Swapping residues in a minibinder for a UreF-like protein

A phenylalanine set among acidic residues marks the site considered here, on the uncharacterized urease accessory protein UreF-like from Schizosaccharomyces pombe. Every structure and every effect on binding described below is predicted by computation, not measured.

Target sequence: MTDSQTETHLSLILSDTAFPLSSFSYSYGLESYLSHQQVRDVNAFFNFLPLSLNSVLHTNLPTVKAAWESPQQYSEIEDFFESTQTCTIAQKVSTMQGKSLLNIWTKSLSFFVTSTDVFKYLDEYERRVRSKKALGHFPVVWGVVCRALGLSLERTCYLFLLGHAKSICSAAVRLDVLTSFQYVSTLAHPQTESLLRDSSQLALNMQLEDTAQSWYTLDLWQGRHSLLYSRIFNS

Starting minibinder, 68 residues: SGKELLVLLARSIAKVTQSPAGERLRREVERADQAEALRLAEEFVANHPLPPQFKRHAYYLINKVKAS

Backbone model:
């Protein structure tokens, strides 16, 4: 088990903006959301942030949890996750990020891990992705890598959500909705911390099969939400 | 394994249908070997009303097992 000081150190590394997963300029729906707002301001973005985190909580975190709990089942977990993907762009972003993380694991992180069981599944997973026999979906890779590094499940989920929040805050800066100072203020805000903490706590009790129901519910909600987004996300 | 994938599918069917038939399928698939689990799952998906997007999801998994 990784001790508290080591877990904190790894958390700082994995959440660093220089960590080479943030090179992708995908906005995770922010640009589309803002195009439907009368006023494109920080208030519009702050309304988007909780909704985006809630979507990730229900669609991705059960997969992260399953992969963390059962690294030996990474292949089945990935197949299940892939089967729920309906957006081609989101699918490509997820597999690109997962491939990048597997590469970082192999080249930079694996040297410092002592767990032999999880290590062999990550080695197998990386080989299968390289030979195009596996996709490398990011939630699956993240769960297994964080398990191999000895992070708790709660910390693994928190960092996944924090990474997402940082990605959409970075997109907001690129779209001129936030300044760089507002980026920092948004992430430091007690409301943001509460959202990340509460969502990571909820994830601890989710099951992989819940994503199938969530995707069905979200699909129905997306149809209704297109109309509601027009009405709800006005400042 | 293919059996593990079919168990995940059966659990998701039970949650989507919220019916005695779906719960029976989950239990039967969990107990069966892979060949029987595949037969049970495919028969259920073919013969029961399910949302169209969920059927696509279910057939993706079924076909993945058949190809393995």
């Amino acid at each position: 088990m990784t001790d508290s000081q080591t877990e904190t150190h790894l958390s700082l590394i994995l959440s660093d903006t220089a960590f080479p997963l943030s090179s992708f300029s995908y906005s995770y729906g922010l640009e589309s959301y803002l195009s439907h707002q009368q006023v494109r301001d920080v208030n519009a973005f702050f309304n988007f942030l909780p909704l985006s985190l809630n979507s990730v909580l229900h669609t991705n975190l059960p997969t992260v949890k399953a992969a963390w709990e059962s690294p030996q089942q990474y292949s089945e977990i990935e197949d299940f996750f892939e089967s729920t993907q309906t957006c081609t762009i989101a699918q490509k972003v997820s597999t690109m990020q997962g491939k990048s993380l597997l590469n970082i694991w192999t080249k930079s992180l694996s040297f410092f891990v002592t767990s032999t069981d999880v290590f062999k599944y990550l080695d197998e997973y990386e080989r299968r992705v390289r030979s195009k026999k596996a996709l490398g979906h990011f939630p699956v890779v993240w769960g297994v890598v964080c398990r191999a590094l000895g992070l708790s499940l709660e910390r693994t989920c928190y960092l996944f959500l924090l990474g997402h929040a940082k990605s959409i805050c970075s997109a907001a800066v690129r779209l001129d909705v936030l300044t760089s100072f507002q980026y920092v203020s948004t992430l430091a805000h007690p409301q943001t911390e509460s959202l990340l903490r509460d969502s990571s706590q909820l994830a601890l009790n989710m099951q992989l099969e819940d994503t199938a129901q969530s995707w069905y519910t979200l699909d129905l909600w997306q149809g209704r939400h297109s109309l509601l987004y027009s009405r709800i996300f006005n400042s | 394994s293919g059996k593990e994938l079919l168990v995940l599918l059966a659990r998701s069917i039970a949650k989507v249908t919220q019916s005695p038939a779906g719960e029976r399928l989950r239990r039967e698939v969990e107990r069966a070997d892979q060949a029987e689990a595949l037969r049970l799952a495919e028969e259920f998906v073919a013969n029961h009303p399910l949302p169209p997007q969920f059927k696509r999801h279910a057939y993706y998994l079924i076909n993945k097992v058949k190809a393995s």

The binder meets the target mainly through its first and fourth helices, which gather around target Phe80. Each candidate makes one or more swaps in the reference, the best binder so far, and is judged against it.

1. What does arginine in place of Ser1 do? Result: It probably underperforms in silico. This residue, in the binder's opening loop, hydrogen-bonds to target Glu76 through its backbone with either side chain. Arginine forms no salt bridge there, and the likely decline has no clear cause, although binder Tyr60 loses contact with target Glu82.

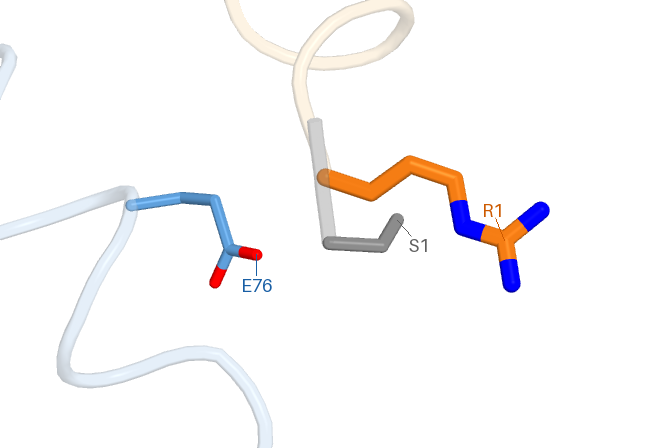
Arginine in place of Ser1 beside target Glu76, with the old side chain gray, the new one orange and the target blue. These views use one predicted model apiece and draw its polar contacts as dashes; the text counts only contacts that most of the models share.

2. How does phenylalanine in place of Leu50 fare? Result: It outperforms the reference in silico by a wide margin. Neither side chain at this loop position holds a steady contact with the target, so the contacts do not explain the gain. The larger ring may brace the loop leading into helix 4. This candidate becomes the reference.

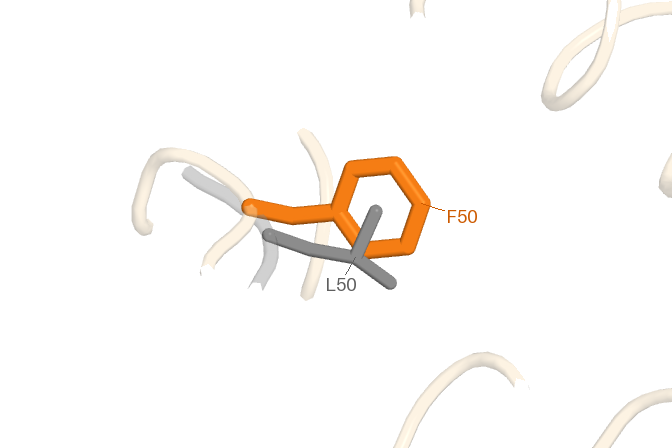
Phenylalanine in place of Leu50, with no target residue close enough to draw.

3. What follows from arginine in place of Ala46? Result: The swap is predicted to be neutral and is not kept. This helix 3 position has no lasting target contact before or after. New contacts elsewhere, including a hydrogen bond from binder Arg56 to the backbone of target Ser83, bring no evident advantage.

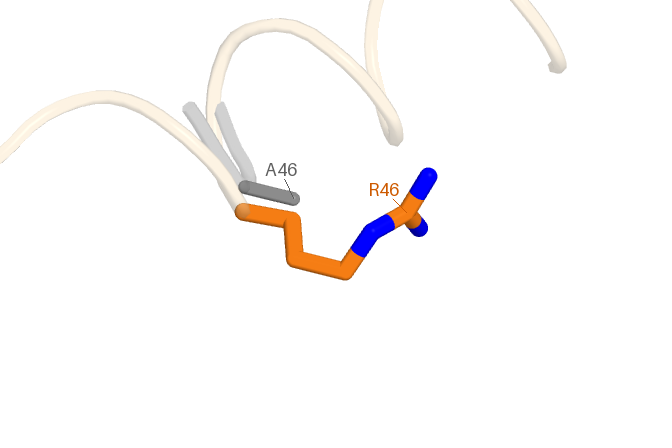
Arginine in place of Ala46, with no target residue in drawing range.

4. What about arginine in place of Lys66? Result: It is predicted to be tolerated, without gain, and the reference stands. The positive charge is conserved, and neither residue engages the target from this spot on helix 4.

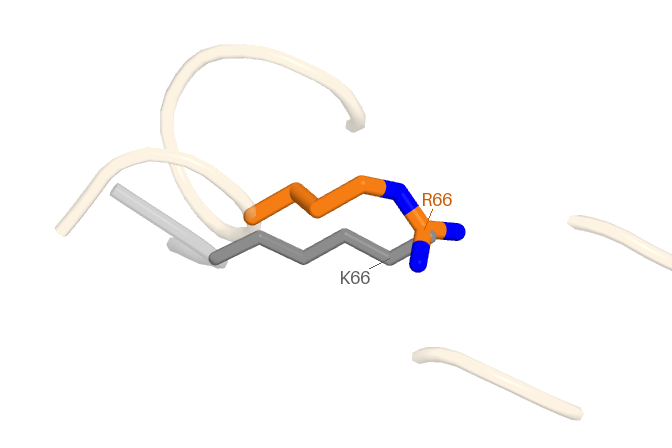
Arginine in place of Lys66, with no target residue near enough to show.

5. What is the effect of threonine in place of Ser19? Result: The predicted effect is neutral, so serine stays. Threonine keeps the hydroxyl and adds a methyl group, at a loop position where neither residue settles against the target.

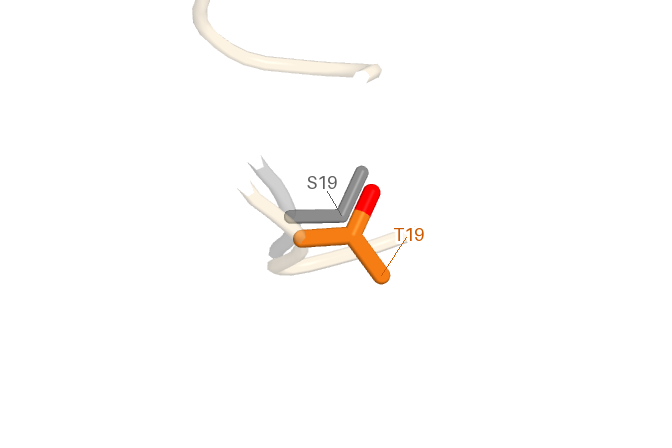
Threonine in place of Ser19, with no target residue close enough to draw.

6. How does asparagine in place of Glu4 compare? Result: It is predicted to be deleterious and is dropped. On helix 1, Glu4 rests against target Gln73 and Glu76, despite sharing the latter's negative charge. The shorter asparagine removes that repulsion but only grazes both residues, suggesting that the lost packing outweighs the relief.

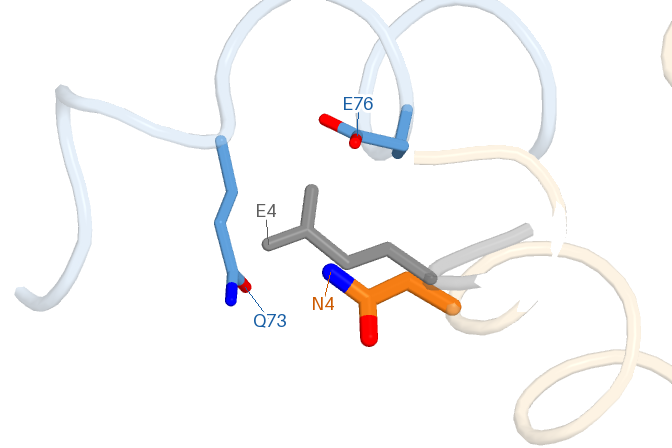
Asparagine in place of Glu4, near target Gln73 and Glu76.

7. What happens with asparagine in place of Glu4, phenylalanine in place of Pro51 and histidine in place of Lys64? Result: The candidate underperforms severely in silico. Asn4 hydrogen-bonds to target Glu76, while loop residue 51 leaves target Tyr216 for Leu220. On helix 4, the mostly uncharged histidine replaces a salt bridge to target Asp79 with a hydrogen bond. Binder His57 also loses its contact with target Phe80 and its hydrogen bond to Ser83. Any of these changes could contribute, and none of the swaps is kept.

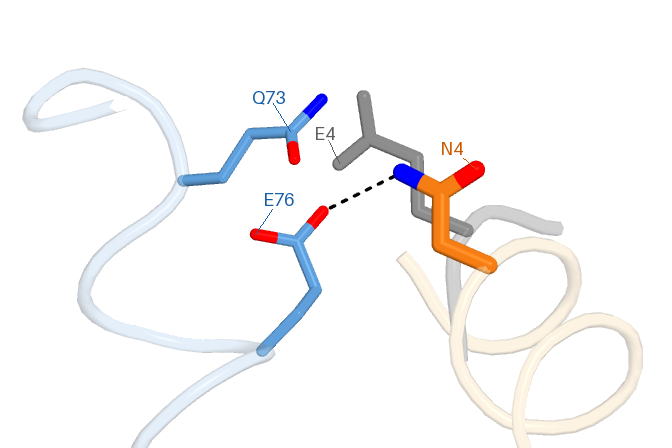
Asparagine in place of Glu4, one of this candidate's swaps, with target Gln73 and Glu76.

8. What does glutamate in place of Pro20 do? Result: It is predicted to be slightly beneficial and joins Phe50 in the reference. Neither residue at this helix 2 position makes a steady target contact, although binder His57 gains some packing against target Ser83. Any benefit is presumably indirect, perhaps from releasing proline's constraint on the backbone.

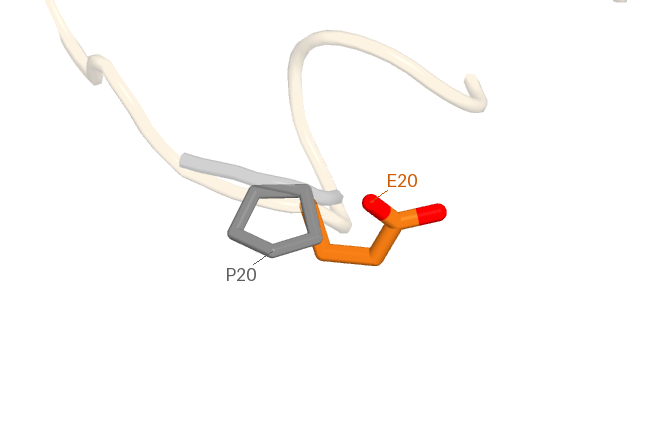
Glutamate in place of Pro20, with no target residue in drawing range.

9. How do tyrosine in place of Glu4, histidine in place of Arg11 and tyrosine in place of Lys15 fare together? Result: They are predicted to be highly damaging and are discarded. In the reference, these helix 1 residues supply, respectively, a hydrogen bond to target Gln73, contact with target Glu209 and a salt bridge to target Asp210. The candidate cannot be placed reliably on the target, so its contacts are unknown. Removing positive charges beside an acidic patch is one plausible cause.

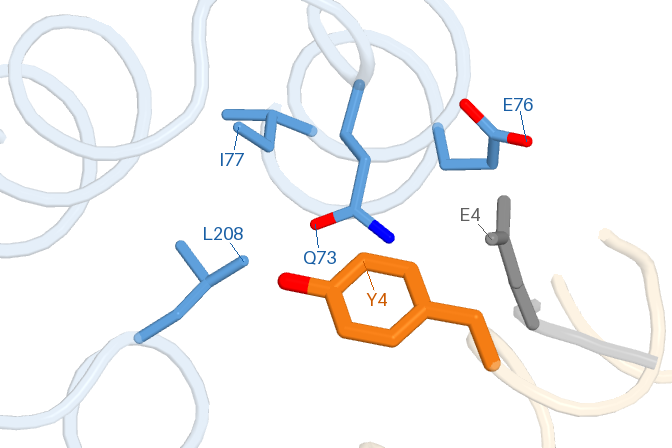
Tyrosine in place of Glu4, with target Gln73, Glu76, Ile77 and Leu208.

10. What comes of leucine in place of His57? Result: In silico it underperforms by a large margin, so histidine stays. From helix 4, His57 lies against target Phe80 and hydrogen-bonds to target Ser83. Leucine touches target Ser83 and Thr84 but leaves Phe80, and its side chain cannot hydrogen-bond. The site appears to prefer a ring that offers both packing and a polar partner.

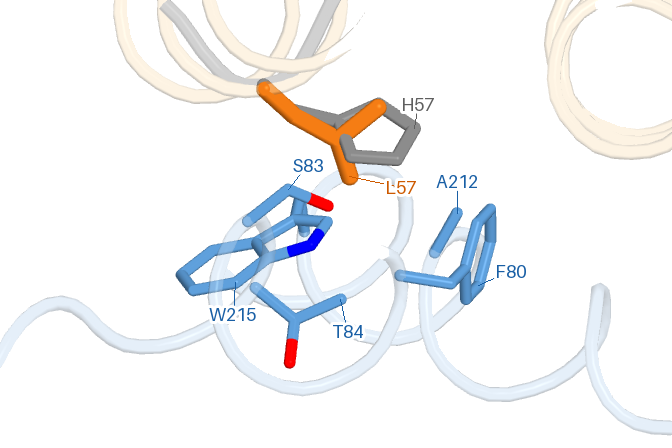
Leucine in place of His57, among target Phe80, Ser83, Thr84, Ala212 and Trp215.

11. What about alanine in place of Glu4, proline in place of Glu20 and leucine in place of Phe50? Result: The combination is predicted to be strongly deleterious, and the reference holds. Ala4 still touches target Glu76 but gives up the hydrogen bond to Gln73, and Leu50 lacks the glancing contact that Phe50 makes with target Tyr216 in this reference. Undoing both earlier gains could account for much of the drop, so alanine's own effect is unresolved.

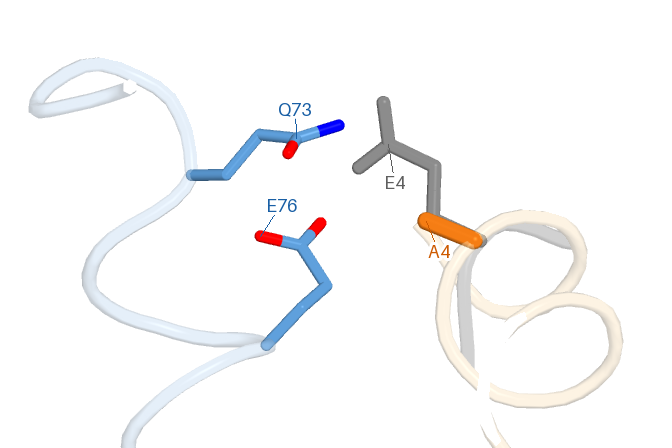
Alanine in place of Glu4, near target Gln73 and Glu76.

12. How does threonine in place of His57 compare? Result: The swap is predicted to be very damaging and is not kept. Threonine hydrogen-bonds to the backbone of target Ser83 but misses Phe80. The binder shifts on the target, and its Ser12 also leaves Phe80. Taken with the leucine candidate, this suggests that neither hydrophobic bulk nor a hydrogen bond alone replaces histidine.

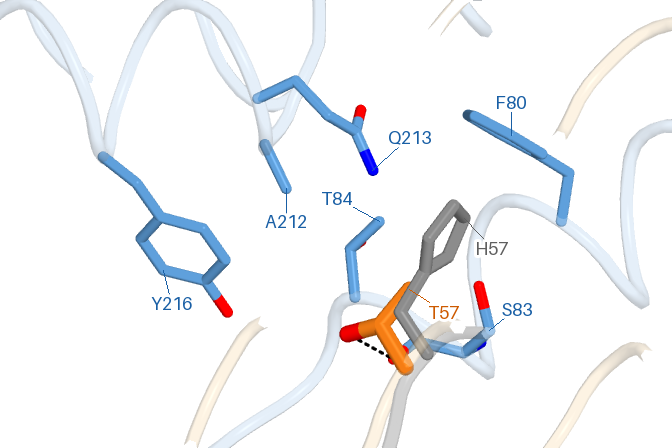
Threonine in place of His57, among target Phe80, Ser83, Thr84, Ala212, Gln213 and Tyr216.

13. What happens with threonine in place of Ser19, valine in place of Leu25 and arginine in place of Ala46? Result: The candidate slightly outperforms the reference in silico, and all three swaps are carried forward. None of these positions steadily touches the target, and binder Glu4 loses its hydrogen bond to target Gln73, so the contacts leave the gain unexplained. Thr19 and Arg46 are each neutral on an earlier reference, but Val25, on helix 2, is not tested alone, and the combination may be what matters.

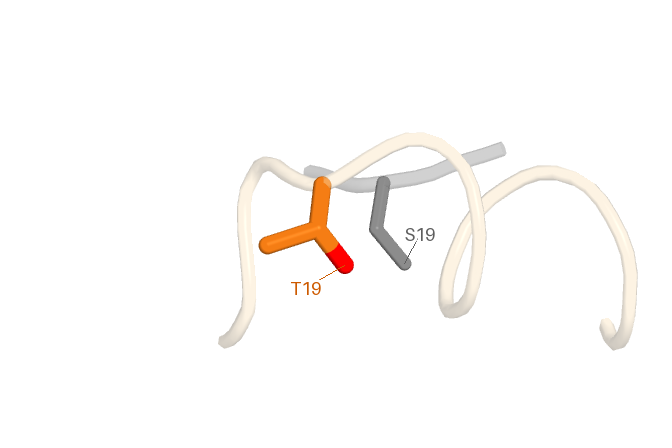
Threonine in place of Ser19, one of this candidate's swaps, with no target residue near enough to show.

14. What is the effect of phenylalanine in place of Glu4, isoleucine in place of Pro49 and aspartate in place of Pro51? Result: The set underperforms heavily in silico and is dropped. Phe4 lies against target Gln73 and Glu76, and Ile49, like the proline, has no lasting target contact. Asp51 exchanges packing against target Tyr216 for a hydrogen bond and adds a salt bridge to target Arg231, while binder Ser12 and Leu61 lose contact with target Phe80 and Asp79, respectively. Removing both prolines may loosen the loop, though no single swap can be blamed.

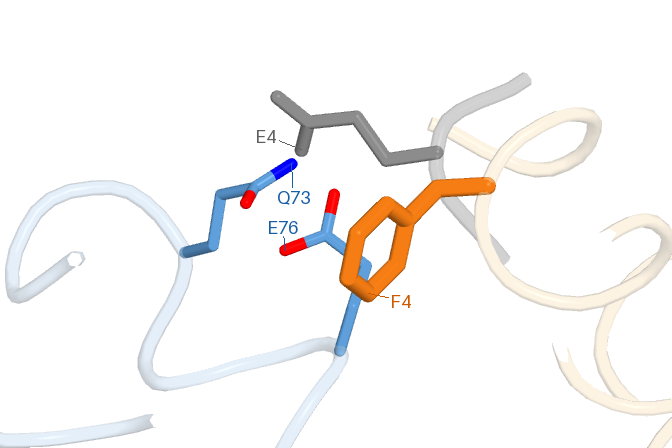
Phenylalanine in place of Glu4, near target Gln73 and Glu76.

15. What does lysine in place of Arg11 do? Result: It is predicted to be deleterious, with some doubt, and arginine stays. Both side chains are positive and reach from helix 1 to target Glu209, so the contacts show no reason for a difference. Arginine's broader charged group may suit this acidic surface better.

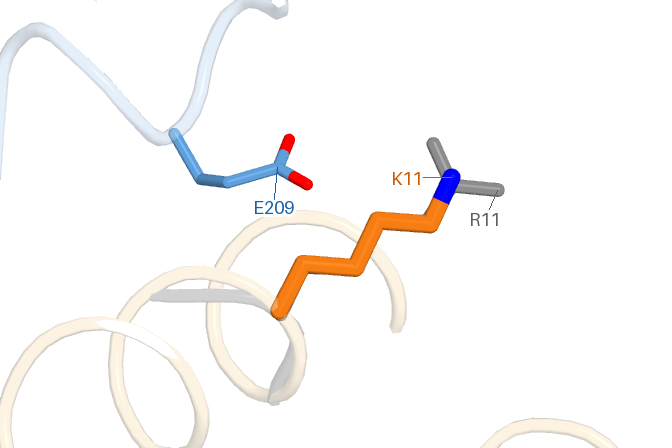
Lysine in place of Arg11, beside target Glu209.

16. How do tyrosine in place of Arg11, threonine in place of Ser12 and tyrosine in place of Phe54 fare? Result: Together they are predicted to be severely damaging, and the reference stands. Beforehand, Arg11 meets target Glu209, Ser12 sits against target Phe80, and Phe54 on helix 4 brushes target Trp215. Afterwards, no trustworthy arrangement of the complex emerges. Lost charge or crowding near Phe80 could be responsible, but the effects cannot be separated.

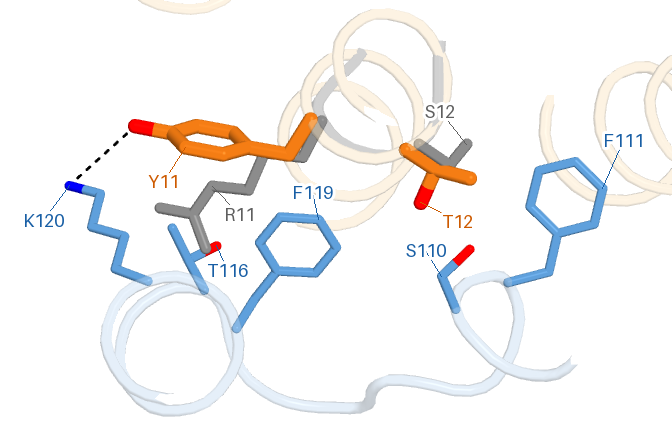
Tyrosine in place of Arg11 and threonine in place of Ser12, with the old binder laid onto the new pose and target Ser110, Phe111, Thr116, Phe119 and Lys120 drawn.

The best design overall is candidate 13, which carries Thr19, Glu20, Val25, Arg46 and Phe50. It far outperforms the starting binder in silico, and its interface is predicted with confidence.

Final sequence: SGKELLVLLARSIAKVTQTEAGERVRREVERADQAEALRLAEEFVRNHPFPPQFKRHAYYLINKVKAS

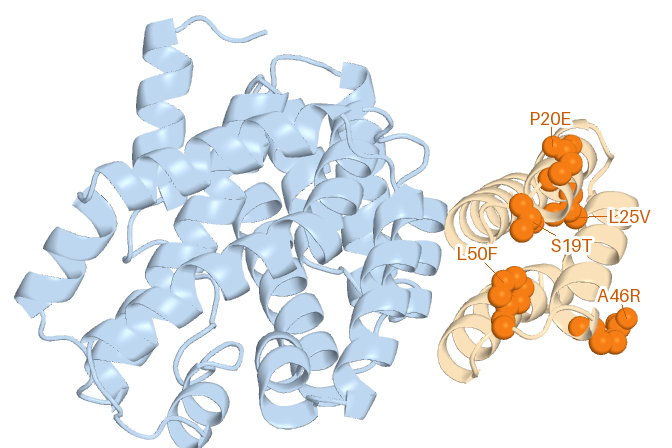
The final complex, with the target pale blue, the binder pale orange and the side chains that differ from the start as orange spheres.

The predictions favor a binder that surrounds target Phe80 with leucines at positions 8 and 61, a small serine at 12 and histidine at 57. The histidine, which also hydrogen-bonds to target Ser83, has the clearest support from single swaps. Around this core, positive side chains meet the target's acids: binder Arg11 at Glu209, Lys15 at Asp210 and Lys64 at Asp79, although the lysines are changed only alongside other swaps. Binder Tyr60 covers target Glu82 and Ser83, and binder Pro51 rests on target Tyr216.

The predictions also favor phenylalanine over leucine at binder position 50, despite its scant target contact, and glutamate over asparagine at 4, despite the like charge nearby. They disfavor leucine or threonine at 57 and, on evidence from combined swaps only, stripping positive charge from helix 1 or replacing the prolines on either side of Phe50.